# Editing a nanobody against a cyanobacterial tail fiber protein

The site on this tail fiber protein from Cyanophyceae posed a problem of mixed chemistry. Acidic and basic side chains lay among aromatic and aliphatic ones, so a binder had to cover nonpolar surface while accommodating charges of both signs. All structures and effects reported here were computed, not measured.

Target sequence (possibly a single domain): MTQETETNLETTALPVIQGVPIGTILPYGGDVYASSVRVSLANQGWLVCDGEQYDVTDYPDLSQVIGFFFGGNLRNQFNVPDLRGMFLRGVDGGAGKDPDAKSRVALVNGGNTGDNVGSYQQDEFKTHNHKIMLWPRSFRGADGDDKPYDNQGSVDGSTSDSGGNETRPKNIYVNYIIKAKNV

Starting nanobody: QVQLVESGGGLVQAGDSLRLSCAASGRVSSIYAMAWFRQAPGKEREFVAAIRWVEGGKYYADSVRGRFTISKDNAKNTVNLRMNSLKSEDTAIYYCAALPESLSLRSLQPSKADYWGQGTQVTVSS

Structure prediction before any mutation:
């Protein structure tokens, strides 16, 4: 049985099923508010990204991947992301594509800030202005002495409101789920 | 269709620990969450802790956070409440409840429970 040494060296492992890595977030089209759907997802190793808190000991692999990036008690309980009503954005990582990456804040207490997974950023308009042509008007000096009607001072005004409650593209709702266990 | 039976109550001194158990039987596949409530004499029944049956998400009232631990024994369909560092304020009848799914278990009202156990007395003497 000297061949056993070669077989042992040869068979370094059974093929690893290269499923979705722990911590992967995917869109999901099912109704996660149905209890049977949520339970079925959990049995397949997926949790809904609804900000719920879990014990590190119940989900050690997920905890090792995401830590307290999305909040928790910074000890033995961590949160899954709360992605309800959220758009996802890739971490800038020094690429310079998010000019406000360093000012991103924690969505919930204990979560990440700045250019890190889990940080939050509100919607905003890009800085803009509009040039207008103002014609200072002196109309018909009453007596014709060439005295222009002097500037009566500037008048501050405002336009009617335009837009809605937030800045957003067209969008369609899906849920988000996160791989929490291998099953 | 779900029956809940609490056990483990008793008389202890302040600083002691106690472990409550709630055994579920019947249609246990219809349980989505389990919770412990307590009722002190002359007071309203109040939330103590909850656990989602499959996902294992756990929630605690502020008054017990860090002292009490809720857990589930999958093999026995049993939910446990380990109570450490007991205080006289923890004296109450403790009730196990089975709950329909809620969007949040962080602050539960007793009116949300479908099934109740009979209760078990916990008395903490100073």
């Amino acid at each position: 049985m000297t061949q056993e040494t070669e077989t042992n060296l040869e068979t370094t492992a059974l093929p690893v099923i290269q499923g979705v890595p722990i911590g992967t977030i995917l869109p999901y089209g099912g109704d996660v508010y149905a209890s049977s759907v949520r339970v079925s997802l959990a049995n397949q190793g997926w949790l809904v990204c609804d900000g719920e808190q879990y014990d590190v000991t119940d989900y050690p692999d997920l905890s090792q991947v995401i830590g307290f990036f999305f909040g928790g008690n910074l000890r033995n309980q961590f949160n899954v992301p709360d992605l309800r009503g959220m758009f996802l954005r890739g971490v800038d990582g020094g690429a310079g594509k998010d000019p406000d990456a360093k000012s991103r804040v924690a969505l919930v207490n204990g979560g990440n800030t700045g250019d890190n997974v889990g940080s939050y950023q509100q919607d905003e308009f890009k800085t803009h202005n509009h040039k207008i042509m103002l014609w200072p008007r002196s109309f018909r000096g009453a007596d014709g002495d060439d005295k222009p009607y002097d500037n009566q001072g500037s008048v501050d005004g405002s336009t009617s409101d335009s837009g809605g409650n937030e800045t957003r593209p067209k969008n369609i709702y899906v849920n988000y789920i996160i791989k929490a266990k291998n099953v | 269709q779900v029956q809940l039976v609490e056990s483990g109550g008793g008389l202890v001194q302040a600083g002691d620990s106690l472990r409550l158990s709630c055994a579920a039987s019947g249609r246990v596949s219809s349980i989505y969450a389990m919770a412990w409530f307590r009722q002190a004499p002359g007071k309203e029944r109040e939330f103590v802790a909850a656990i989602r049956w499959v996902e294992g998400g756990k929630y605690y009232a502020d008054s017990v956070r860090g002292r009490f631990t809720i857990s589930k024994d999958n093999a026995k369909n049993t939910v446990n409440l380990r109570m450490n560092s007991l205080k006289s304020e923890d004296t109450a009848i403790y009730y196990c409840a089975a709950l329909p799914e809620s969007l949040s278990l962080r602050s539960l009202q007793p009116s949300k429970a479908d099934y109740w156990g009979q209760g078990t007395q916990v008395t903490v003497s100073s």

Residues are numbered sequentially along each chain, not by an antibody scheme. Every edit was made in the binder, and each step was compared with the template, the best design up to that point.

## Step 1

With p.Arg52Met/p.Gly56Ser/p.Glu101Asp, predicted affinity was much lower, and the template stood. In CDR2, Arg52 had formed a salt bridge with target Glu52, which neutral methionine could not replace. Gly56 had grazed target Tyr54 and Asp58, and CDR3 Glu101 had rested on target Ser35. The variant could not be placed reliably, leaving its contacts unknown.

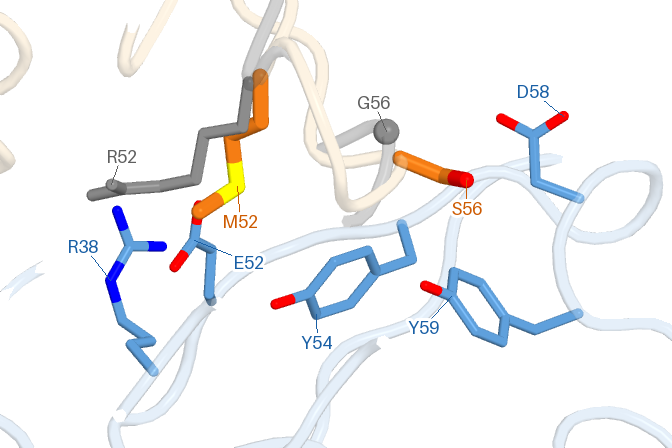
Edits p.Arg52Met/p.Gly56Ser near target Arg38, Glu52 and Tyr54, overlaid on the earlier pose, with old side chains gray, new ones orange and target residues blue. Throughout, dashed lines are the polar contacts of just the one model drawn; the text follows the consensus of the predictions, so the two can differ.

## Step 2

The modelled interface improved with p.Leu105Phe/p.Arg106Trp, which became the template. In CDR3, Arg106 had hydrogen-bonded to the backbone of target Gly51; tryptophan instead lay against target Arg84, a plausible partner for an aromatic ring. Neither residue at 105 made steady contact. Binder Lys58 gained a backbone hydrogen bond with target Gln53 but lost its salt bridge to target Asp58.

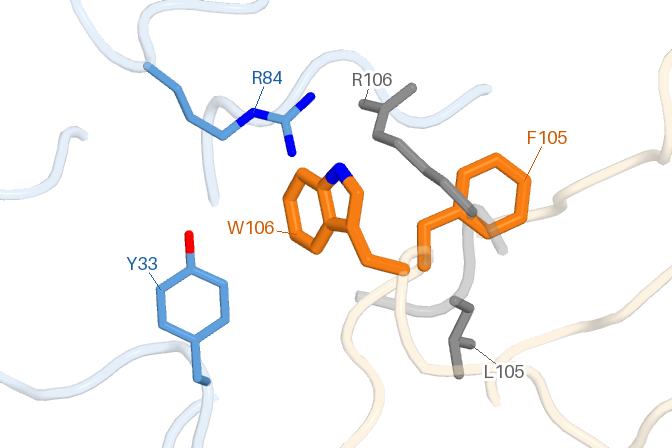
Edits p.Leu105Phe/p.Arg106Trp with target Tyr33 and Arg84, the old binder overlaid on the new pose.

## Step 3

The CDR2 pair p.Arg52Lys/p.Lys58Phe sharply lowered predicted affinity and was discarded. Lys52 preserved the salt bridge to target Glu52. Phe58 packed against target Gln53, Tyr54 and Gln77 but gave up the bridge to target Asp55, while binder Glu55 lost its own to target Arg38. The added packing apparently could not replace charge pairing.

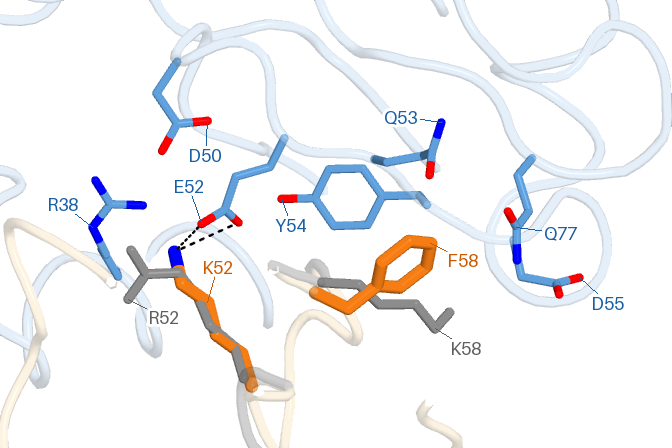
Edits p.Arg52Lys/p.Lys58Phe among target Arg38, Glu52, Gln53, Tyr54 and Asp55.

## Step 4

Predicted affinity was lower for p.Arg52Gly/p.Leu103His/p.Ser104Arg, so the template remained. In CDR3, Arg104 packed against target Tyr33 and hydrogen-bonded to its backbone, whereas His103 made no lasting contact. Gly52 surrendered the salt bridge to target Glu52, and binder Glu55 now lay near that acid, a potentially repulsive arrangement.

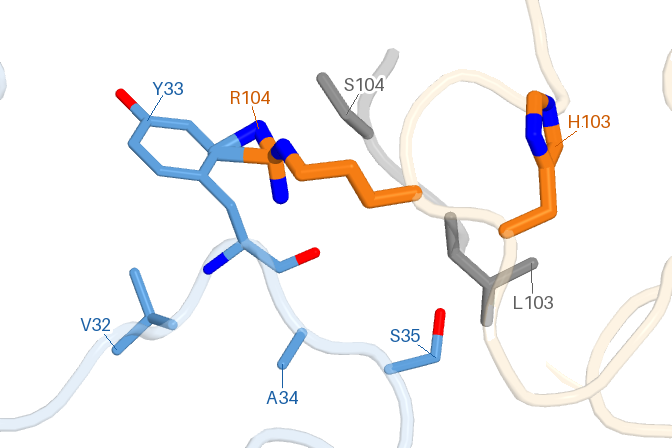
Edits p.Leu103His/p.Ser104Arg near target Tyr33, the old binder overlaid on the new pose.

## Step 5

The edits p.Ser102Tyr/p.Ala113Val raised predicted affinity and were carried forward. Ser102 of CDR3 had only brushed target Tyr33 and Ser35, but the larger tyrosine packed against target Arg38. Position 113 made no steady contact either way, so the new ring was the likelier, though untested, cause.

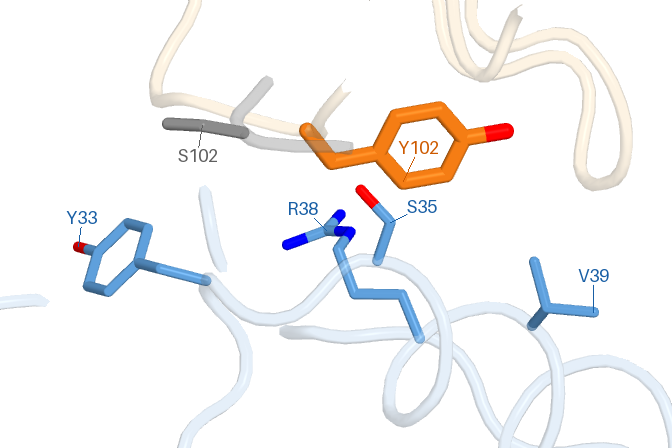
Edit p.Ser102Tyr beside target Tyr33, Ser35 and Arg38.

## Step 6

With p.Ser107Thr/p.Gln109Thr, the modelled interface improved, giving a new template. Neither CDR3 position engaged the target before or after. Elsewhere, binder Glu101 gained backbone hydrogen bonds with target Ser35, and binder Tyr32 reached target Ser36. The branched threonines may have shifted the loop, but no direct contact explained the gain.

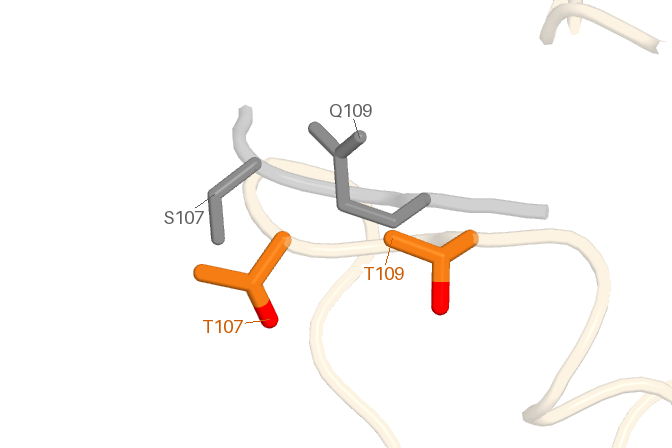
Edits p.Ser107Thr/p.Gln109Thr, with no target residue near enough to draw.

## Step 7

The modelled interface deteriorated greatly with p.Glu55Met/p.Tyr102Trp, and both edits were dropped. Glu55 in CDR2 had paired with target Arg38 and made a backbone hydrogen bond to target Tyr59; Tyr102 had rested on target Ala34. Methionine removed a complementary charge and tryptophan added bulk, but without a dependable pose neither could be singled out.

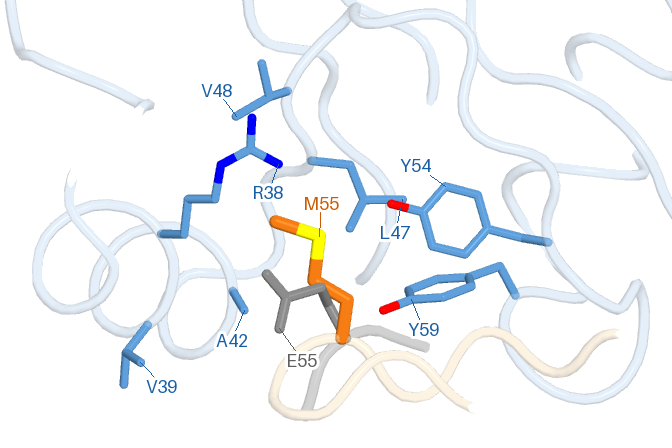
Edit p.Glu55Met near target Arg38, Leu47 and Tyr59.

## Step 8

For p.Gly57Val/p.Phe105Trp, predicted affinity was far lower, and the template was kept. Gly57 of CDR2 had skimmed target Glu52, Gln53 and Tyr54, while Phe105 had come to pack on target Glu52. Both replacements were larger and may have crowded the site, although the variant's placement was too uncertain to tell.

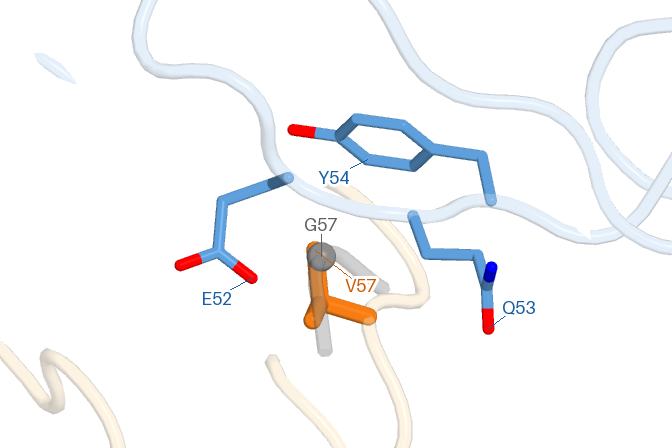
Edit p.Gly57Val beside target Glu52, Gln53 and Tyr54.

## Step 9

The pair p.Tyr32Gln/p.Phe105Tyr gave much lower predicted affinity and was set aside. Tyr32 in CDR1 had covered target Ser35 and Ser36, whereas glutamine reached only Ser35. The ring at 105 moved from target Glu52 to Arg84, and binder Glu101 lost its hydrogen bonds to both serines. A looser hold on this stretch probably contributed.

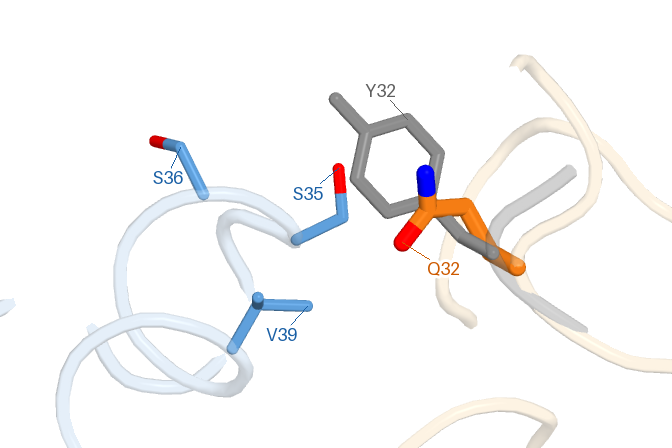
Edit p.Tyr32Gln near target Ser35, Ser36 and Val39.

## Step 10

Predicted affinity was higher with p.Leu103Val/p.Ser104Asp/p.Trp106Arg, which became the template. Position 104 exchanged packing on target Tyr33 for a salt bridge with target Arg84. Val103 lost leucine's backbone hydrogen bond to that tyrosine, and the restored Arg106 traded packing on target Asp50 and Arg84 for a like-charge approach to Arg84. Binder Tyr32 and Tyr102 both gained contact with target Arg38. These contacts and the new bridge seemingly outweighed the losses.

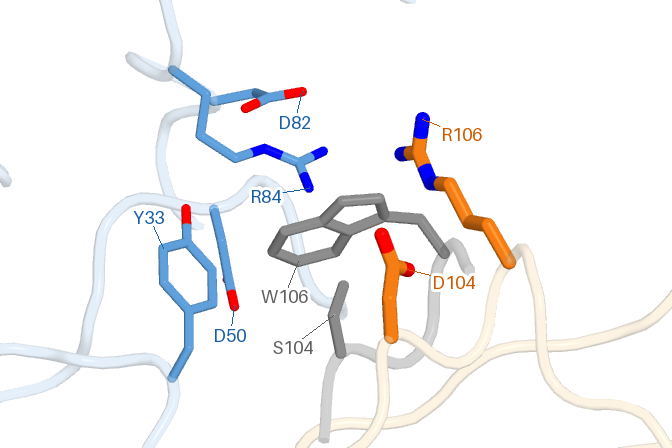
Edits p.Ser104Asp/p.Trp106Arg with target Tyr33, Asp50 and Arg84.

## Step 11

The edits p.Val54Ile/p.Glu101Phe left predicted affinity essentially unchanged and were not retained. Isoleucine in CDR2 made the same nonpolar contact with target Val39 as valine had. Position 101 now only grazed target Ser35 with either side chain, which may explain why so different a residue was tolerated.

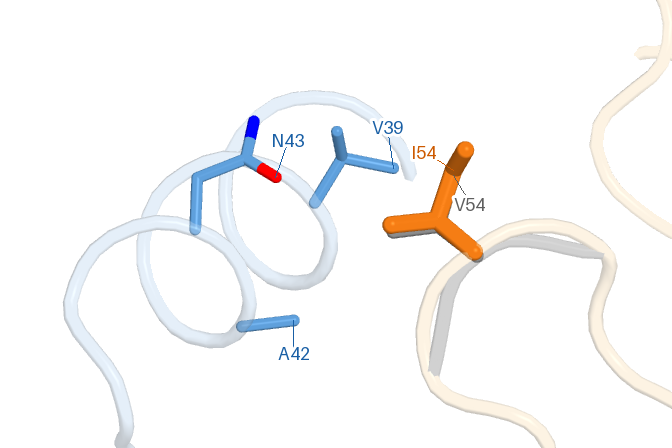
Edit p.Val54Ile near target Val39, Ala42 and Asn43.

## Step 12

The modelled interface deteriorated with p.Glu55Gln/p.Gly57Ala/p.Tyr102Val, so the template stayed. Gln55 kept the backbone hydrogen bond to target Tyr59 and touched target Leu47, but lost the salt bridge to target Arg38. Ala57 added packing on target Glu52 and Tyr54, while Val102 retained target Tyr33 but lost Ser35 and Arg38. Binder Tyr32 also left Arg38, suggesting that uncovering this arginine was costly.

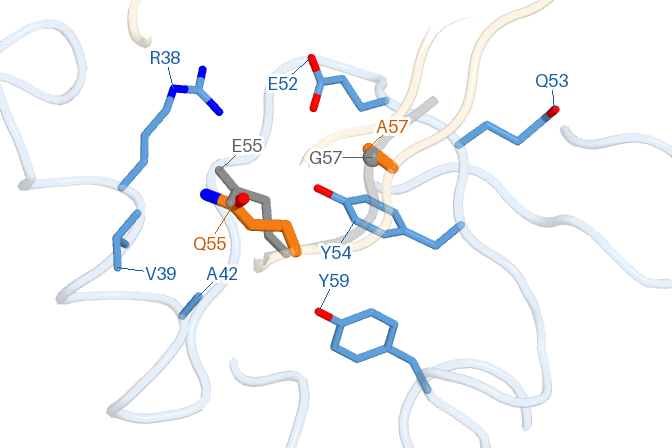
Edits p.Glu55Gln/p.Gly57Ala among target Arg38, Glu52, Tyr54 and Tyr59.

## Step 13

After p.Tyr32Leu/p.Arg106Lys, predicted affinity fell steeply, and the variant was rejected. Tyr32 had spanned target Ser35, Arg38 and Val39 and hydrogen-bonded to Arg38; leucine, shorter and without a hydroxyl, reached only Ser35. Lys106 remained a positive charge beside target Arg84, making the lost tyrosine the more evident suspect.

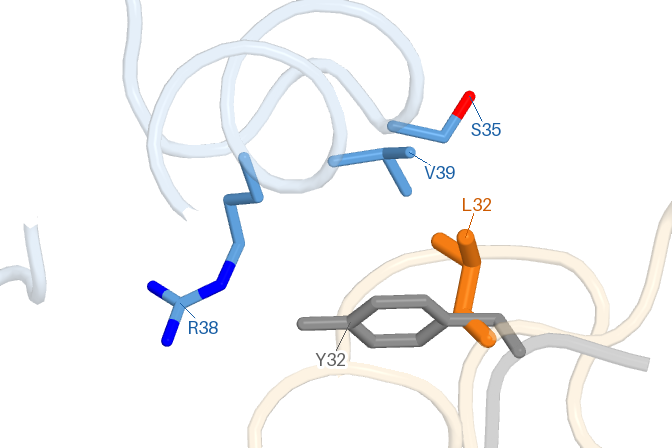
Edit p.Tyr32Leu beside target Ser35, Arg38 and Val39.

## Step 14

With p.Arg52Ile/p.Pro100Leu/p.Phe105Met, the modelled interface deteriorated severely, and the template held. Ile52 scarcely reached target Glu52 and could form no salt bridge. In CDR3, Leu100 gained a backbone hydrogen bond to target Ser35, while Met105 lost phenylalanine's faint contact with target Glu52. Easing the like-charge approach of binder Arg52 to target Arg38 apparently did not compensate.

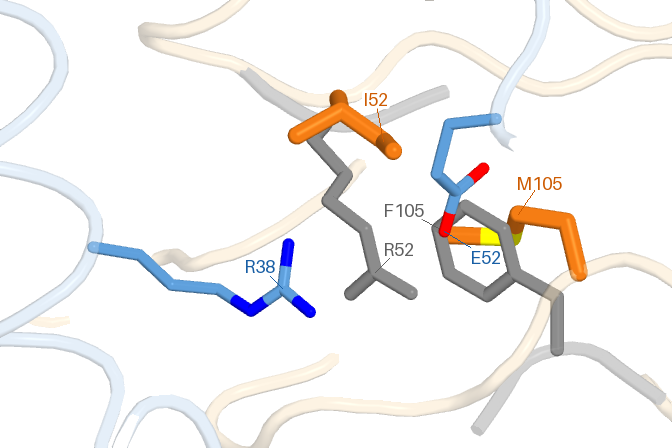
Edits p.Arg52Ile/p.Phe105Met with target Arg38 and Glu52.

## Step 15

Predicted affinity stayed about level with p.Pro100Lys/p.Tyr102Phe, and the template was unchanged. Lys100, like proline, only brushed target Ser35. Phe102 reproduced tyrosine's packing on target Tyr33, Ser35 and Arg38, suggesting that the ring mattered more than its hydroxyl.

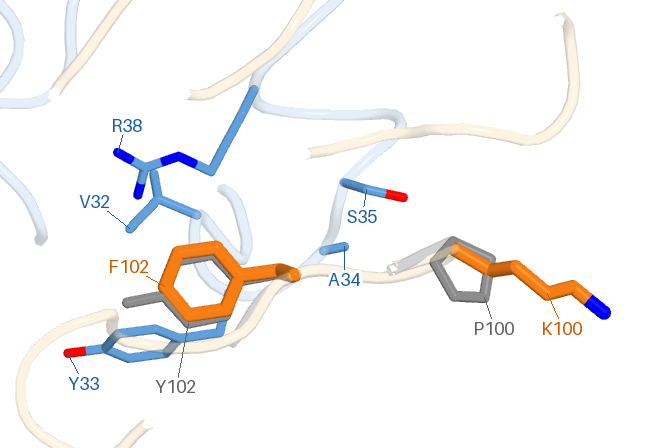
Edits p.Pro100Lys/p.Tyr102Phe near target Tyr33, Ser35 and Arg38.

## Step 16

The combination p.Tyr32Gln/p.Asp104Gln greatly lowered predicted affinity and was not kept. Gln32 touched target Ser35 but lost Arg38 and Val39, and neutral Gln104 gave up the salt bridge to target Arg84. Polar amides seemed poor substitutes for a ring and a charge, though their separate costs were unresolved.

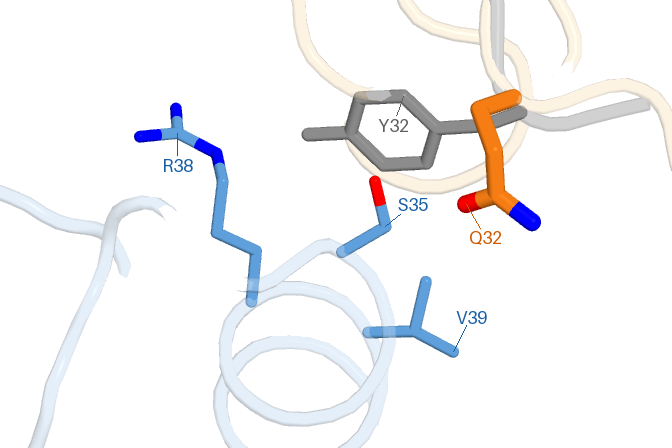
Edit p.Tyr32Gln with target Ser35, Arg38 and Val39.

## Step 17

Predicted affinity was far lower for p.Lys58Glu/p.Asp104Tyr, and the template remained. Lys58 had paired with target Asp55, and Asp104 with target Arg84. Glutamate would be expected to repel Asp55, and tyrosine offered Arg84 no countercharge, but no trustworthy pose emerged to confirm either effect.

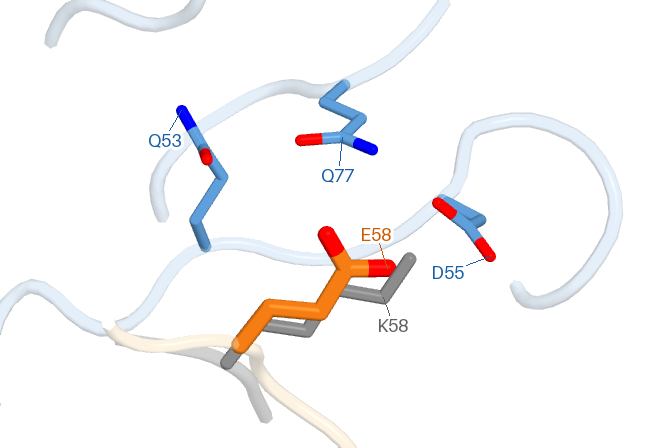
Edit p.Lys58Glu near target Gln53, Asp55 and Gln77, overlaid on the earlier pose.

## The resulting design

The best design was that of step 10, with a confidently modelled interface and much higher predicted affinity than the starting nanobody. It carried p.Ser102Tyr/p.Leu103Val/p.Ser104Asp/p.Leu105Phe/p.Ser107Thr/p.Gln109Thr/p.Ala113Val, position 106 having returned to arginine.

Final sequence: QVQLVESGGGLVQAGDSLRLSCAASGRVSSIYAMAWFRQAPGKEREFVAAIRWVEGGKYYADSVRGRFTISKDNAKNTVNLRMNSLKSEDTAIYYCAALPEYVDFRTLTPSKVDYWGQGTQVTVSS

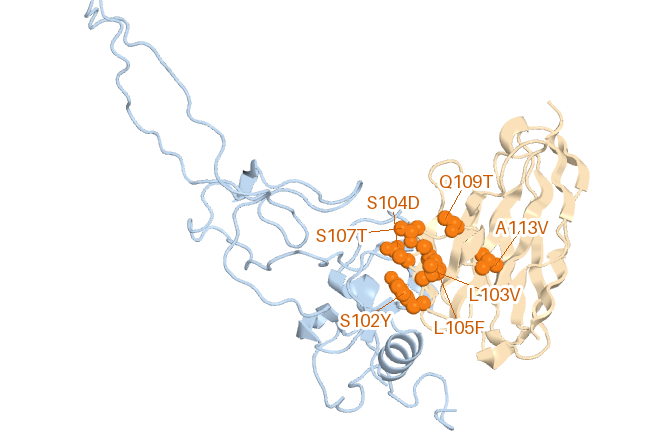
The final complex, with the target pale blue, the binder pale orange and side chains differing from the start as orange spheres.

## What this target wants from a binder

Because edits always came in groups, preferences at single positions were inferred. The predictions favored four salt bridges: binder Arg52 to target Glu52, binder Glu55 to target Arg38, binder Lys58 to target Asp55, and binder Asp104 to target Arg84. They also favored two binder rings against target Arg38: tyrosine at 32, which added a hydrogen bond, and tyrosine or phenylalanine at 102. Valine or isoleucine at binder position 54 suited target Val39, and positions 100 and 101 appeared permissive.

The predictions argued against neutralizing or reversing the paired charges, replacing Tyr32 with a smaller residue, shrinking the ring at 102 or, less certainly, enlarging Gly57. Like charges near target Arg38 and Arg84 appeared tolerable while each of those arginines also had an acidic partner on the binder.